# Nanobody mutations at a helical site on UPF0147 protein GF311_01130

The site on UPF0147 protein GF311_01130 poses a mixed chemical problem. Its largely helical surface places aliphatic and aromatic side chains beside acidic and neutral polar ones, so a binder that covers the nonpolar groups must also accommodate neighbours that are costly to strip of water. All structures and binding changes described here come from a computational model that assesses predicted interfaces, and none is measured.

Target sequence: MSTGKEFTEEVKEAFENVEKLLNGMMKDRSVPRNIKRVAQRAIDALHNEEESPGVIASNVIYMVDDLSQDPNIPFHVRTSVYRILSLLENIQD

Starting nanobody (VHH): QLQLVESGGGLVQAGGSMRLSCAASRNILPYIMGWHRQAPGKQRELVAKIRGDSTDYADSVKGRFTISRDNTKNTVYLQMNSLKVEDTAVYYCAASIRLLGRTYWGQGTQVTVSS

Predicted starting complex, target first:
């Protein structure tokens, strides 16, 4: 979450919910390491203090949607990815 | 609600070239952007797609068409060279995020290739 810029309450709530979903993946023993590495990069991107909310959202979508091509993705992780994408798609500058 | 507006279509002689543009109302980075076409009486078919630096083309256009993007203008292009009468169709710009399953479409631009 950027500390140097004023985000709306809606954006703050969306980013908090996305981070909770990503952290859930990090804690889940059923999630493969390669997926956890992407989840960690997405968490880092959420905290990029140099970018606007729209850019942050676009970068996280780009990283996370790529997971949908992994044939080993557990079903509940796919569901979480869907929710992350849904929360972020309409965030704009 | 991503809006897509195509331009650049028209009439061109076989062997000629044409460049289509698709202006998006939002940042295109997270989207798979693509061009599809629909000839009269046929189903819409994918022509080319781009996501990030990755491109893919229908076999019928490989070597003749090039998809590209300019993220600073939120615009995707289709450069069409060595046009054939068979390329005559309405060309549509499309954008999607794979897992969400929703595709945004432009209104289409007519390309007519005369012999």
């Amino acid at each position: 979450m950027s500390t140097g810029k004023e985000f709306t309450e809606e954006v703050k709530e969306a980013f908090e919910n996305v981070e909770k979903l990503l952290n859930g993946m990090m804690k889940d023993r059923s999630v493969p390491r390669n997926i956890k590495r992407v989840a960690q990069r997405a968490i880092d991107a959420l905290h990029n203090e140099e970018e606007s909310p729209g850019v942050i959202a676009s970068n996280v979508i780009y990283m996370v949607d790529d997971l949908s091509q992994d044939p080993n993705i557990p079903f509940h992780v796919r569901t979480s990815v869907y929710r992350i994408l849904s929360l972020l798609e309409n965030i704009q500058d | 609600q991503l809006q897509l507006v195509e331009s650049g279509g028209g009439l061109v002689q076989a062997g000629g070239s044409m460049r289509l543009s698709c202006a998006a109302s939002r940042n295109i980075l997270p989207y798979i952007m693509g061009w599809h076409r629909q000839a009269p009486g046929k189903q819409r078919e994918l022509v080319a797609k781009i996501r990030g630096d990755s491109t893919d083309y229908a076999d019928s256009v490989k070597g003749r068409f090039t998809i590209s993007r300019d993220n600073t203008k939120n615009t995707v292009y289709l450069q069409m060279n060595s046009l054939k009468v068979e390329d005559t169709a309405v060309y549509y710009c499309a954008a999607s995020i794979r897992l969400l399953g929703r595709t945004y479409w432009g209104q289409g631009t007519q390309v007519t290739v005369s012999s």

Residues are numbered sequentially along each chain, without an antibody numbering scheme. Each round mutates the current lead, meaning the best nanobody so far.

Round 1. Ile97Ser is predicted to bind far more loosely than the starting design. In CDR3, Ile97 lies against target Ile61, Asp65, Leu85 and Glu89, whereas the serine variant has no reliable placement on the target. A small polar side chain probably cannot cover this partly nonpolar patch, and the mutation is dropped.

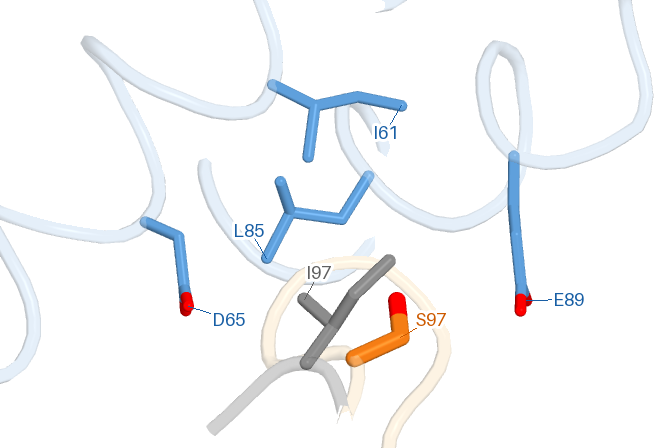
Ile97Ser laid onto the earlier pose near target Ile61, Asp65, Leu85 and Glu89, with the old side chain gray, the new one orange and target residues blue. Throughout, dashed lines are the polar contacts of just the one model drawn; the description keeps to bonds found in a majority of the models.

Round 2. Should the binder carry Arg26His, Tyr31His and Arg98His, its affinity is expected to fall sharply. In CDR1, Arg26 touches target Gln92 and Tyr31 hydrogen-bonds to target Glu89. In CDR3, Arg98 rests against target Gln69 and bonds through its backbone to target Asp65. The variant yields no dependable complex and is set aside, with no single histidine identifiable as the cause.

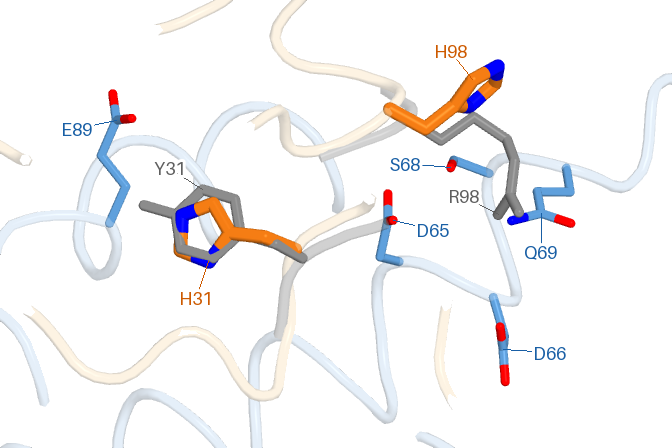
Arg98His and Tyr31His with target Asp65, Asp66, Gln69 and Glu89.

Round 3. Carrying Leu99Met, the modelled complex appears far more stable, and this variant becomes the current lead. Both CDR3 residues make a backbone hydrogen bond to target Asp65 and touch target Ser68, Arg78, Val81 and Leu85. Methionine gives up target Tyr82, while binder Arg98 gains contact with target Ser68. These small changes do not explain so large a gain, though an unbranched chain may fit more easily than leucine.

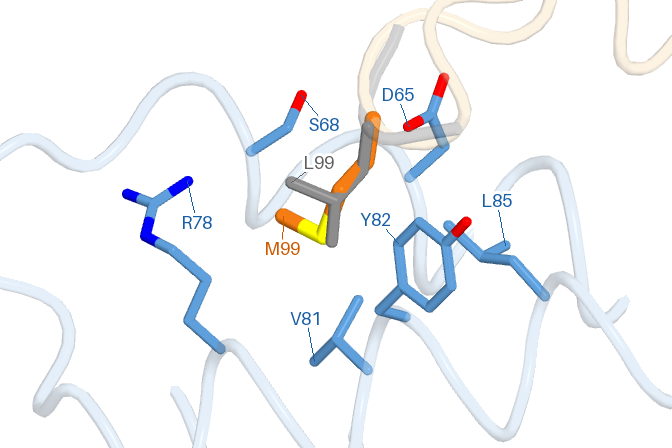
Leu99Met among target Asp65, Ser68, Arg78, Val81, Tyr82 and Leu85.

Round 4. Arg26Gln, Ser54Glu and Met99Ala together give tighter predicted binding, and all three are carried forward. Position 26 trades the current lead's hydrogen bond to the target Glu89 backbone for one to target Asn90, and position 54 in CDR2 makes no lasting contact before or after. Ala99 keeps the backbone bond to target Asp65 but sheds methionine's other contacts. Elsewhere, binder Asn27 gains a backbone bond to target Gln92, binder Tyr31 settles against target Glu89, and binder Arg98 forms a salt bridge with target Asp65. These gains may outweigh the losses, which include binder Ile97 leaving target Leu85 and binder Arg98 leaving target Ser68, but no mutation can be credited alone.

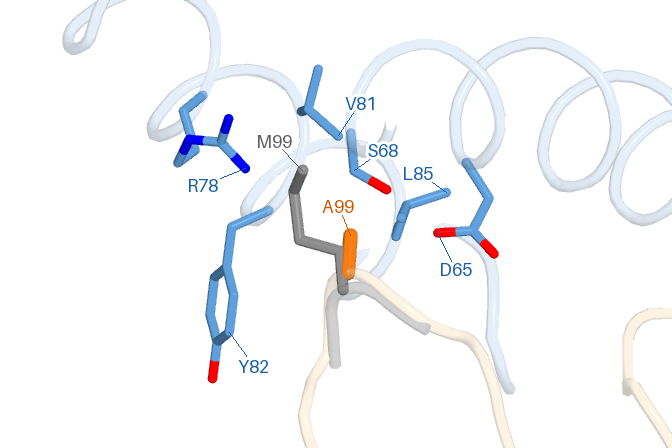
Met99Ala with target Asp65, Ser68, Arg78, Val81 and Leu85.

Round 5. With Ile97Val, affinity is expected to drop steeply, so isoleucine stays. Valine still meets target Ile61 and Asp65 but no longer reaches target Glu89, and binder Tyr31 loses both its hydrogen bond and its packing with that glutamate. Isoleucine's extra carbon appears to support neighbouring contacts as well as its own.

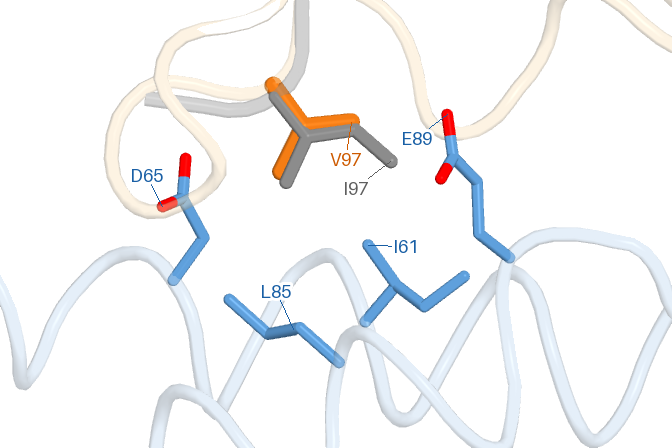
Ile97Val beside target Ile61, Asp65, Leu85 and Glu89.

Round 6. Carrying Tyr104Ala, the computed complex appears less stable, and the current lead stands. Alanine removes this CDR3 tyrosine's hydrogen bond to target Glu89. Binder Tyr31 also disengages from that glutamate and binder Asn27 loses its bond to target Gln92, although binder Leu29 gains contact with target Asn59. Tyr104 may therefore help to position CDR1.

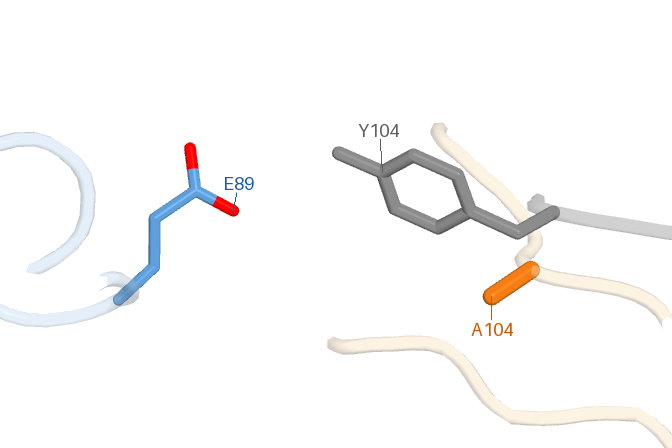
Tyr104Ala opposite target Glu89.

Round 7. Asn27Ser, Arg98Asn and Ala99Thr are predicted to loosen binding greatly and are not kept. In the current lead, the backbone of Asn27 bonds to target Gln92, those of Arg98 and Ala99 bond to target Asp65, and the arginine side chain pairs with target Asp65 and Asp66. No credible binding mode emerges for the variant. Losing the positive charge is one plausible cause, but it is not isolated here.

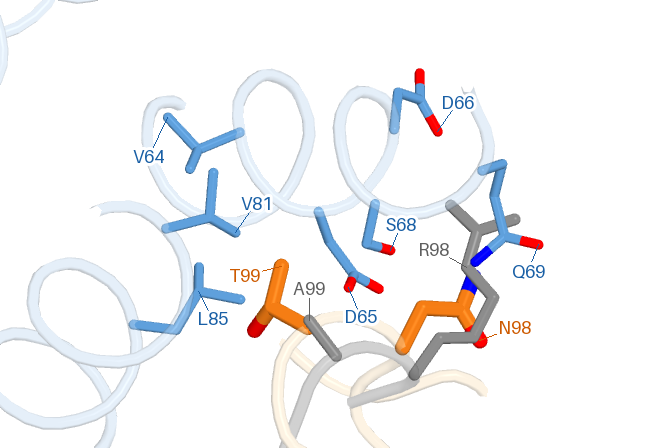
Arg98Asn and Ala99Thr laid onto the earlier pose near target Asp65, Asp66, Ser68 and Val81.

Round 8. Should the binder carry Asn27Asp, Arg98Leu and Leu100Val, its predicted affinity falls far below that of the current lead. Position 27, bonded to target Gln92, turns acidic, and position 98 loses the charge behind its salt bridges. Valine shortens CDR3 Leu100, which covers target Tyr82, Leu85, Ser86 and Glu89. The variant cannot be placed with confidence and is discarded, leaving each mutation's share unknown.

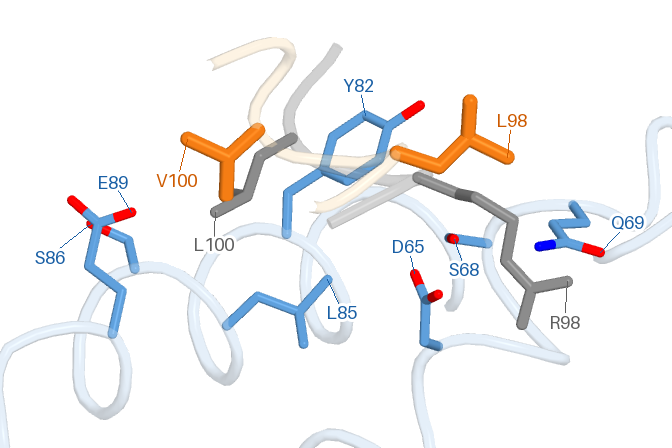
Arg98Leu and Leu100Val with target Asp65, Gln69, Tyr82, Leu85 and Glu89.

Round 9. With Pro30Val, Arg51Val and Tyr104Arg, the modelled complex appears much less stable, and none is retained. CDR1 Pro30 sits against target Ser58 and Ile61, and Tyr104 bonds to target Glu89. CDR2 Arg51 lies along target Tyr62, bonds to its backbone and forms a salt bridge with target Asp66. The variant has no well-defined orientation, perhaps because all three loops are disturbed at once.

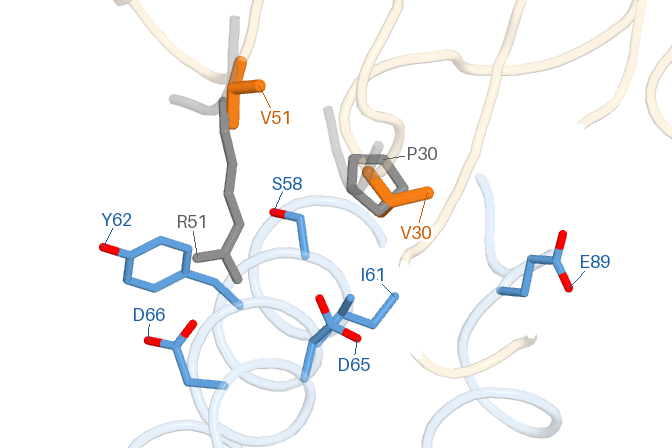
Pro30Val and Arg51Val near target Ser58, Ile61, Tyr62 and Asp66.

Round 10. Arg98Glu gives looser predicted binding and is dropped. The backbone bond to target Asp65 survives, but the salt bridges to target Asp65 and Asp66 and the contact with target Gln69 disappear. Placing a carboxylate beside two others probably turns attraction into repulsion.

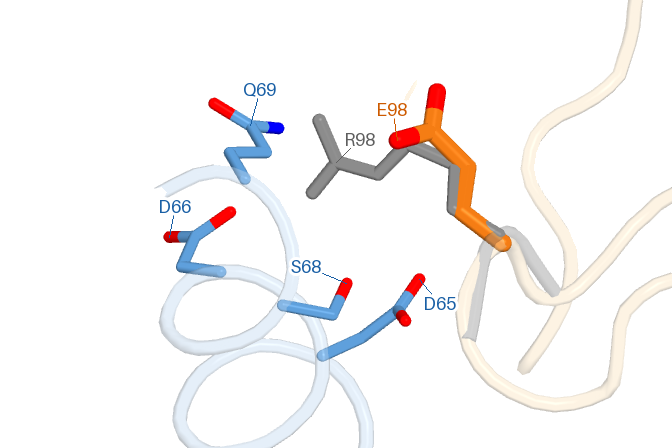
Arg98Glu with target Asp65, Asp66, Ser68 and Gln69.

Round 11. If the binder carries Tyr31Phe, Arg51Ser and Arg98Tyr, its affinity is expected to fall heavily, so the current lead is unchanged. Phe31 lacks the hydroxyl that bonds to target Glu89 and makes no persistent contact. Ser51 still touches target Tyr62 but moves its hydrogen bond to the target Ser58 backbone. Tyr98 keeps the backbone bond to target Asp65 and the contact with target Gln69, yet the salt bridges of both arginines are gone. The binder shifts, rearranging CDR1 around target Gly54, Ser58 and Gln92. The lost partners of the target's acids probably contribute, though their effects cannot be separated.

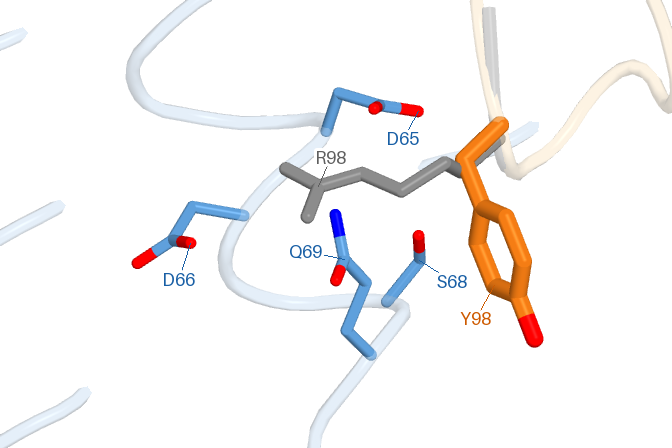
Arg98Tyr with target Asp65, Asp66, Ser68 and Gln69.

Round 12. Carrying Arg51Asp, the computed complex appears less stable, and arginine is retained. Aspartate only grazes target Tyr62, losing both the bond to its backbone and the salt bridge to target Asp66. It seems too short for the first interaction and has an unsuitable charge for the second.

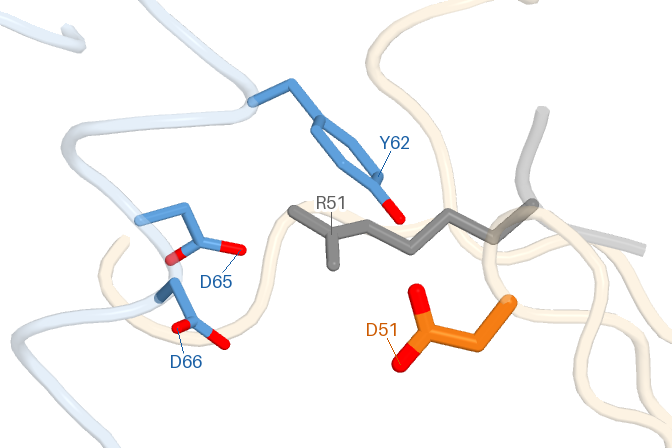
Arg51Asp near target Tyr62, Asp65 and Asp66.

Round 13. Leu100Asn is predicted to bind far more weakly and is discarded. Leucine lies across target Tyr82, Leu85, Ser86 and Glu89, while the asparagine variant finds no convincing position. The two side chains are broadly similar in shape, which suggests that nonpolar character is what suits this patch.

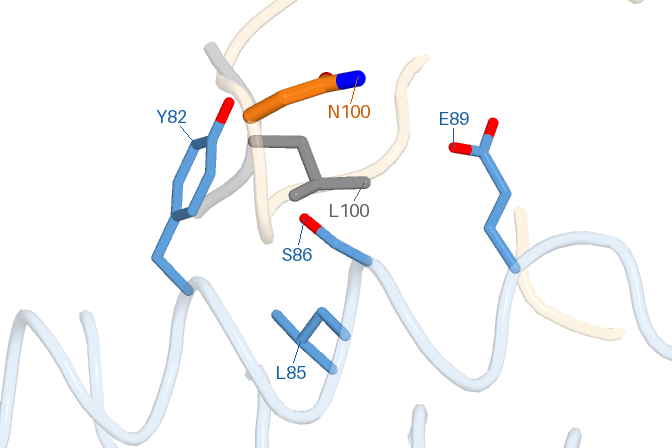
Leu100Asn laid onto the earlier pose beside target Tyr82, Leu85, Ser86 and Glu89.

Round 14. Should the binder carry Ile97Thr, its computed affinity drops sharply, and isoleucine again stays. The contacts with target Ile61, Asp65 and Glu89 give way to an uncertain placement. Threonine, like valine, preserves isoleucine's branching, so the position appears to need length and nonpolar bulk beyond that branch.

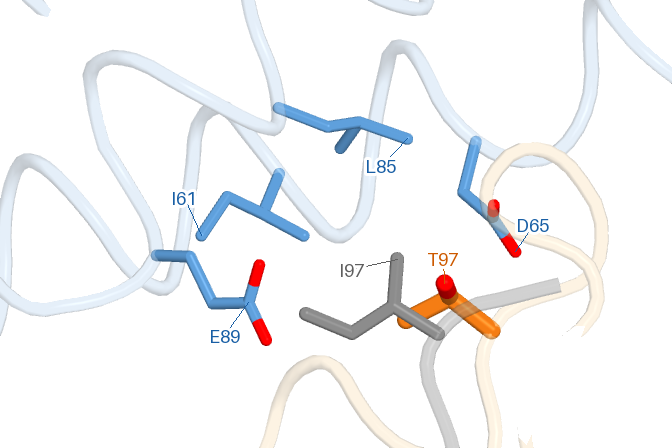
Ile97Thr with target Ile61, Asp65, Leu85 and Glu89.

Round 15. With Asn27Asp, the modelled complex appears about as stable as that of the current lead, and the mutation is not adopted. A hydrogen bond to target Ser58 replaces the backbone bond to target Gln92. Binder Tyr31 loses its packing against target Glu89, and binder Arg98 its salt bridge to target Asp66. The new bond may offset these losses, and the result suggests that Asn27Asp alone does not account for round 8.

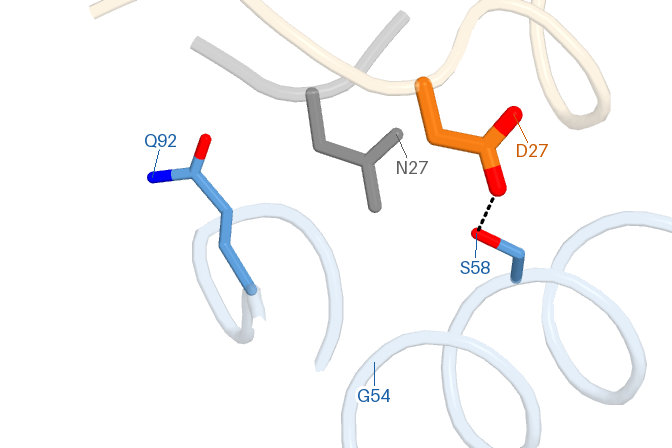
Asn27Asp near target Gly54, Ser58 and Gln92.

Round 16. Arg51Ile gives weaker predicted binding and is set aside. Isoleucine maintains contact with target Tyr62 but forms neither the bond to its backbone nor the salt bridge to target Asp66. Together with round 12, this implies that arginine's charged tip supplies something that packing alone cannot.

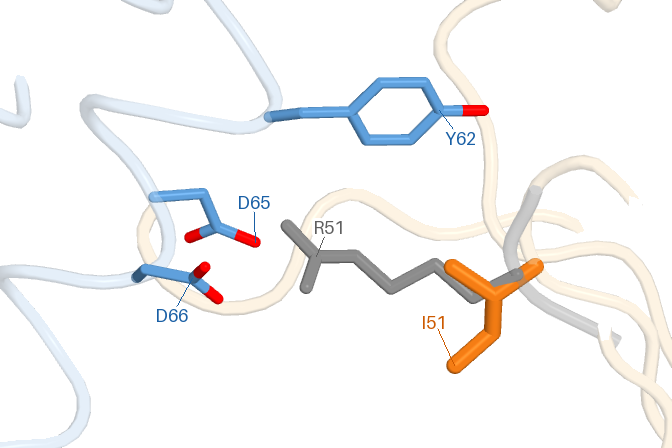
Arg51Ile near target Tyr62, Asp65 and Asp66.

Round 17. Should the binder carry Leu29Phe, its affinity is expected to rise, and this variant becomes the current lead. In CDR1, leucine touches target Ser58, while phenylalanine keeps that contact and also reaches target Tyr62. The larger ring probably helps by covering more surface against an aromatic partner.

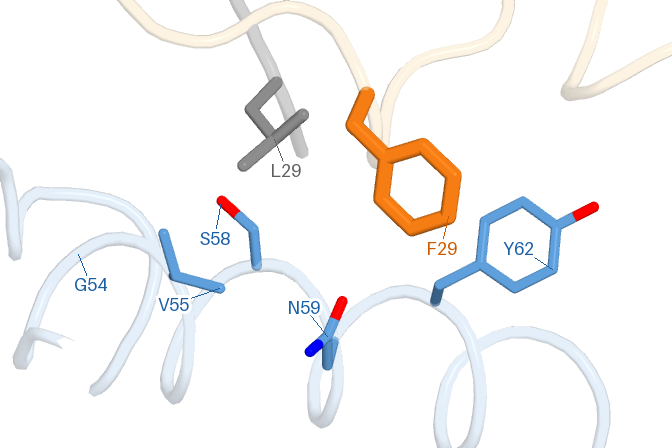
Leu29Phe with target Gly54, Val55, Ser58, Asn59 and Tyr62.

Round 18. Carrying Arg98Glu, now alongside Phe29, the modelled complex appears less stable, and arginine stays. Glutamate again keeps only the backbone bond to target Asp65, losing the salt bridges and the contact with target Gln69. Binder Leu100 gains contact with target Ser86, which apparently does not compensate for the reversed charge.

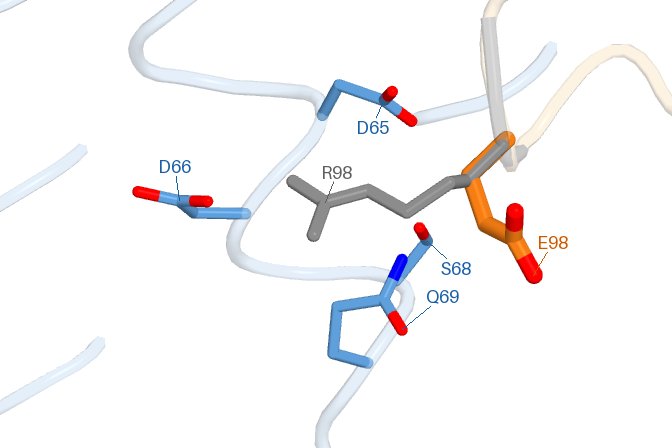
Arg98Glu beside target Asp65, Asp66, Ser68 and Gln69.

Round 19. Ile97Ser, Ala99Tyr and Leu100Tyr are predicted to make binding far looser and are not kept. They alter the CDR3 stretch that covers target Ile61, Tyr82, Leu85 and Glu89 and bonds to target Asp65, and no trustworthy complex results. Ile97Ser alone is strongly unfavorable in round 1, so little can be concluded about either tyrosine.

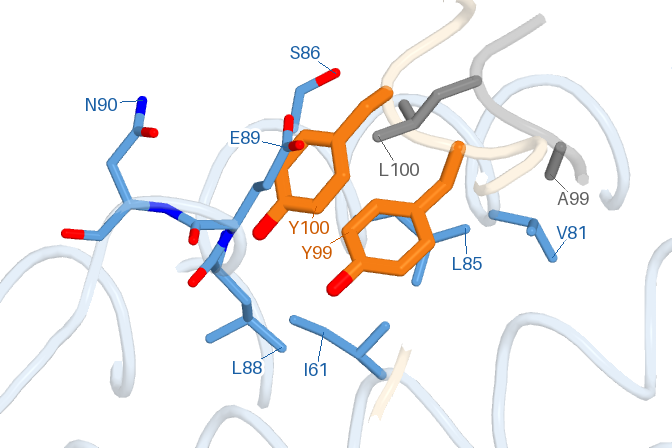
Ala99Tyr and Leu100Tyr laid onto the earlier pose near target Val81, Leu85, Ser86 and Glu89.

The best design overall is the lead from round 17, which differs from the start by Arg26Gln, Leu29Phe, Ser54Glu and Leu99Ala. It is predicted to bind far more tightly than the starting nanobody, and its interface is modelled with confidence.

Final nanobody: QLQLVESGGGLVQAGGSMRLSCAASQNIFPYIMGWHRQAPGKQRELVAKIRGDETDYADSVKGRFTISRDNTKNTVYLQMNSLKVEDTAVYYCAASIRALGRTYWGQGTQVTVSS

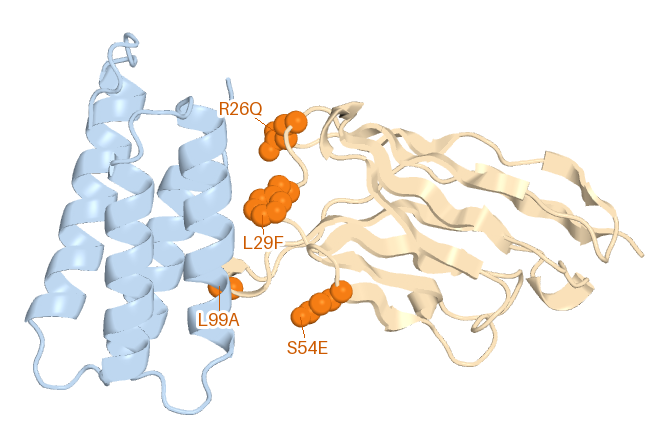
The whole final complex, with the target pale blue, the binder pale orange and side chains that differ from the start shown as orange spheres.

The predictions favor a binder that combines nonpolar CDR3 side chains with polar partners for the target's acids. The nonpolar anchors are Ile97, against target Ile61, and Leu100, against target Tyr82 and Leu85. Binder Arg51 and Arg98 supply long, positive side chains for the target's Asp65 and Asp66 patch. Target Glu89 takes hydrogen bonds from binder Tyr31 and Tyr104 and a salt bridge from binder Arg102, although only Tyr104 is tested alone. At binder position 29, an aromatic ring that reaches target Tyr62 is preferred to leucine.

There appears to be more freedom at binder position 27, which accepts aspartate, and at position 99, whose backbone bonds to target Asp65 whether it bears leucine, methionine or alanine. The predictions argue against shortening Ile97, placing polar side chains at 97 or 100, removing the ring and hydroxyl of Tyr104, and giving up the positive charge at 51 or 98.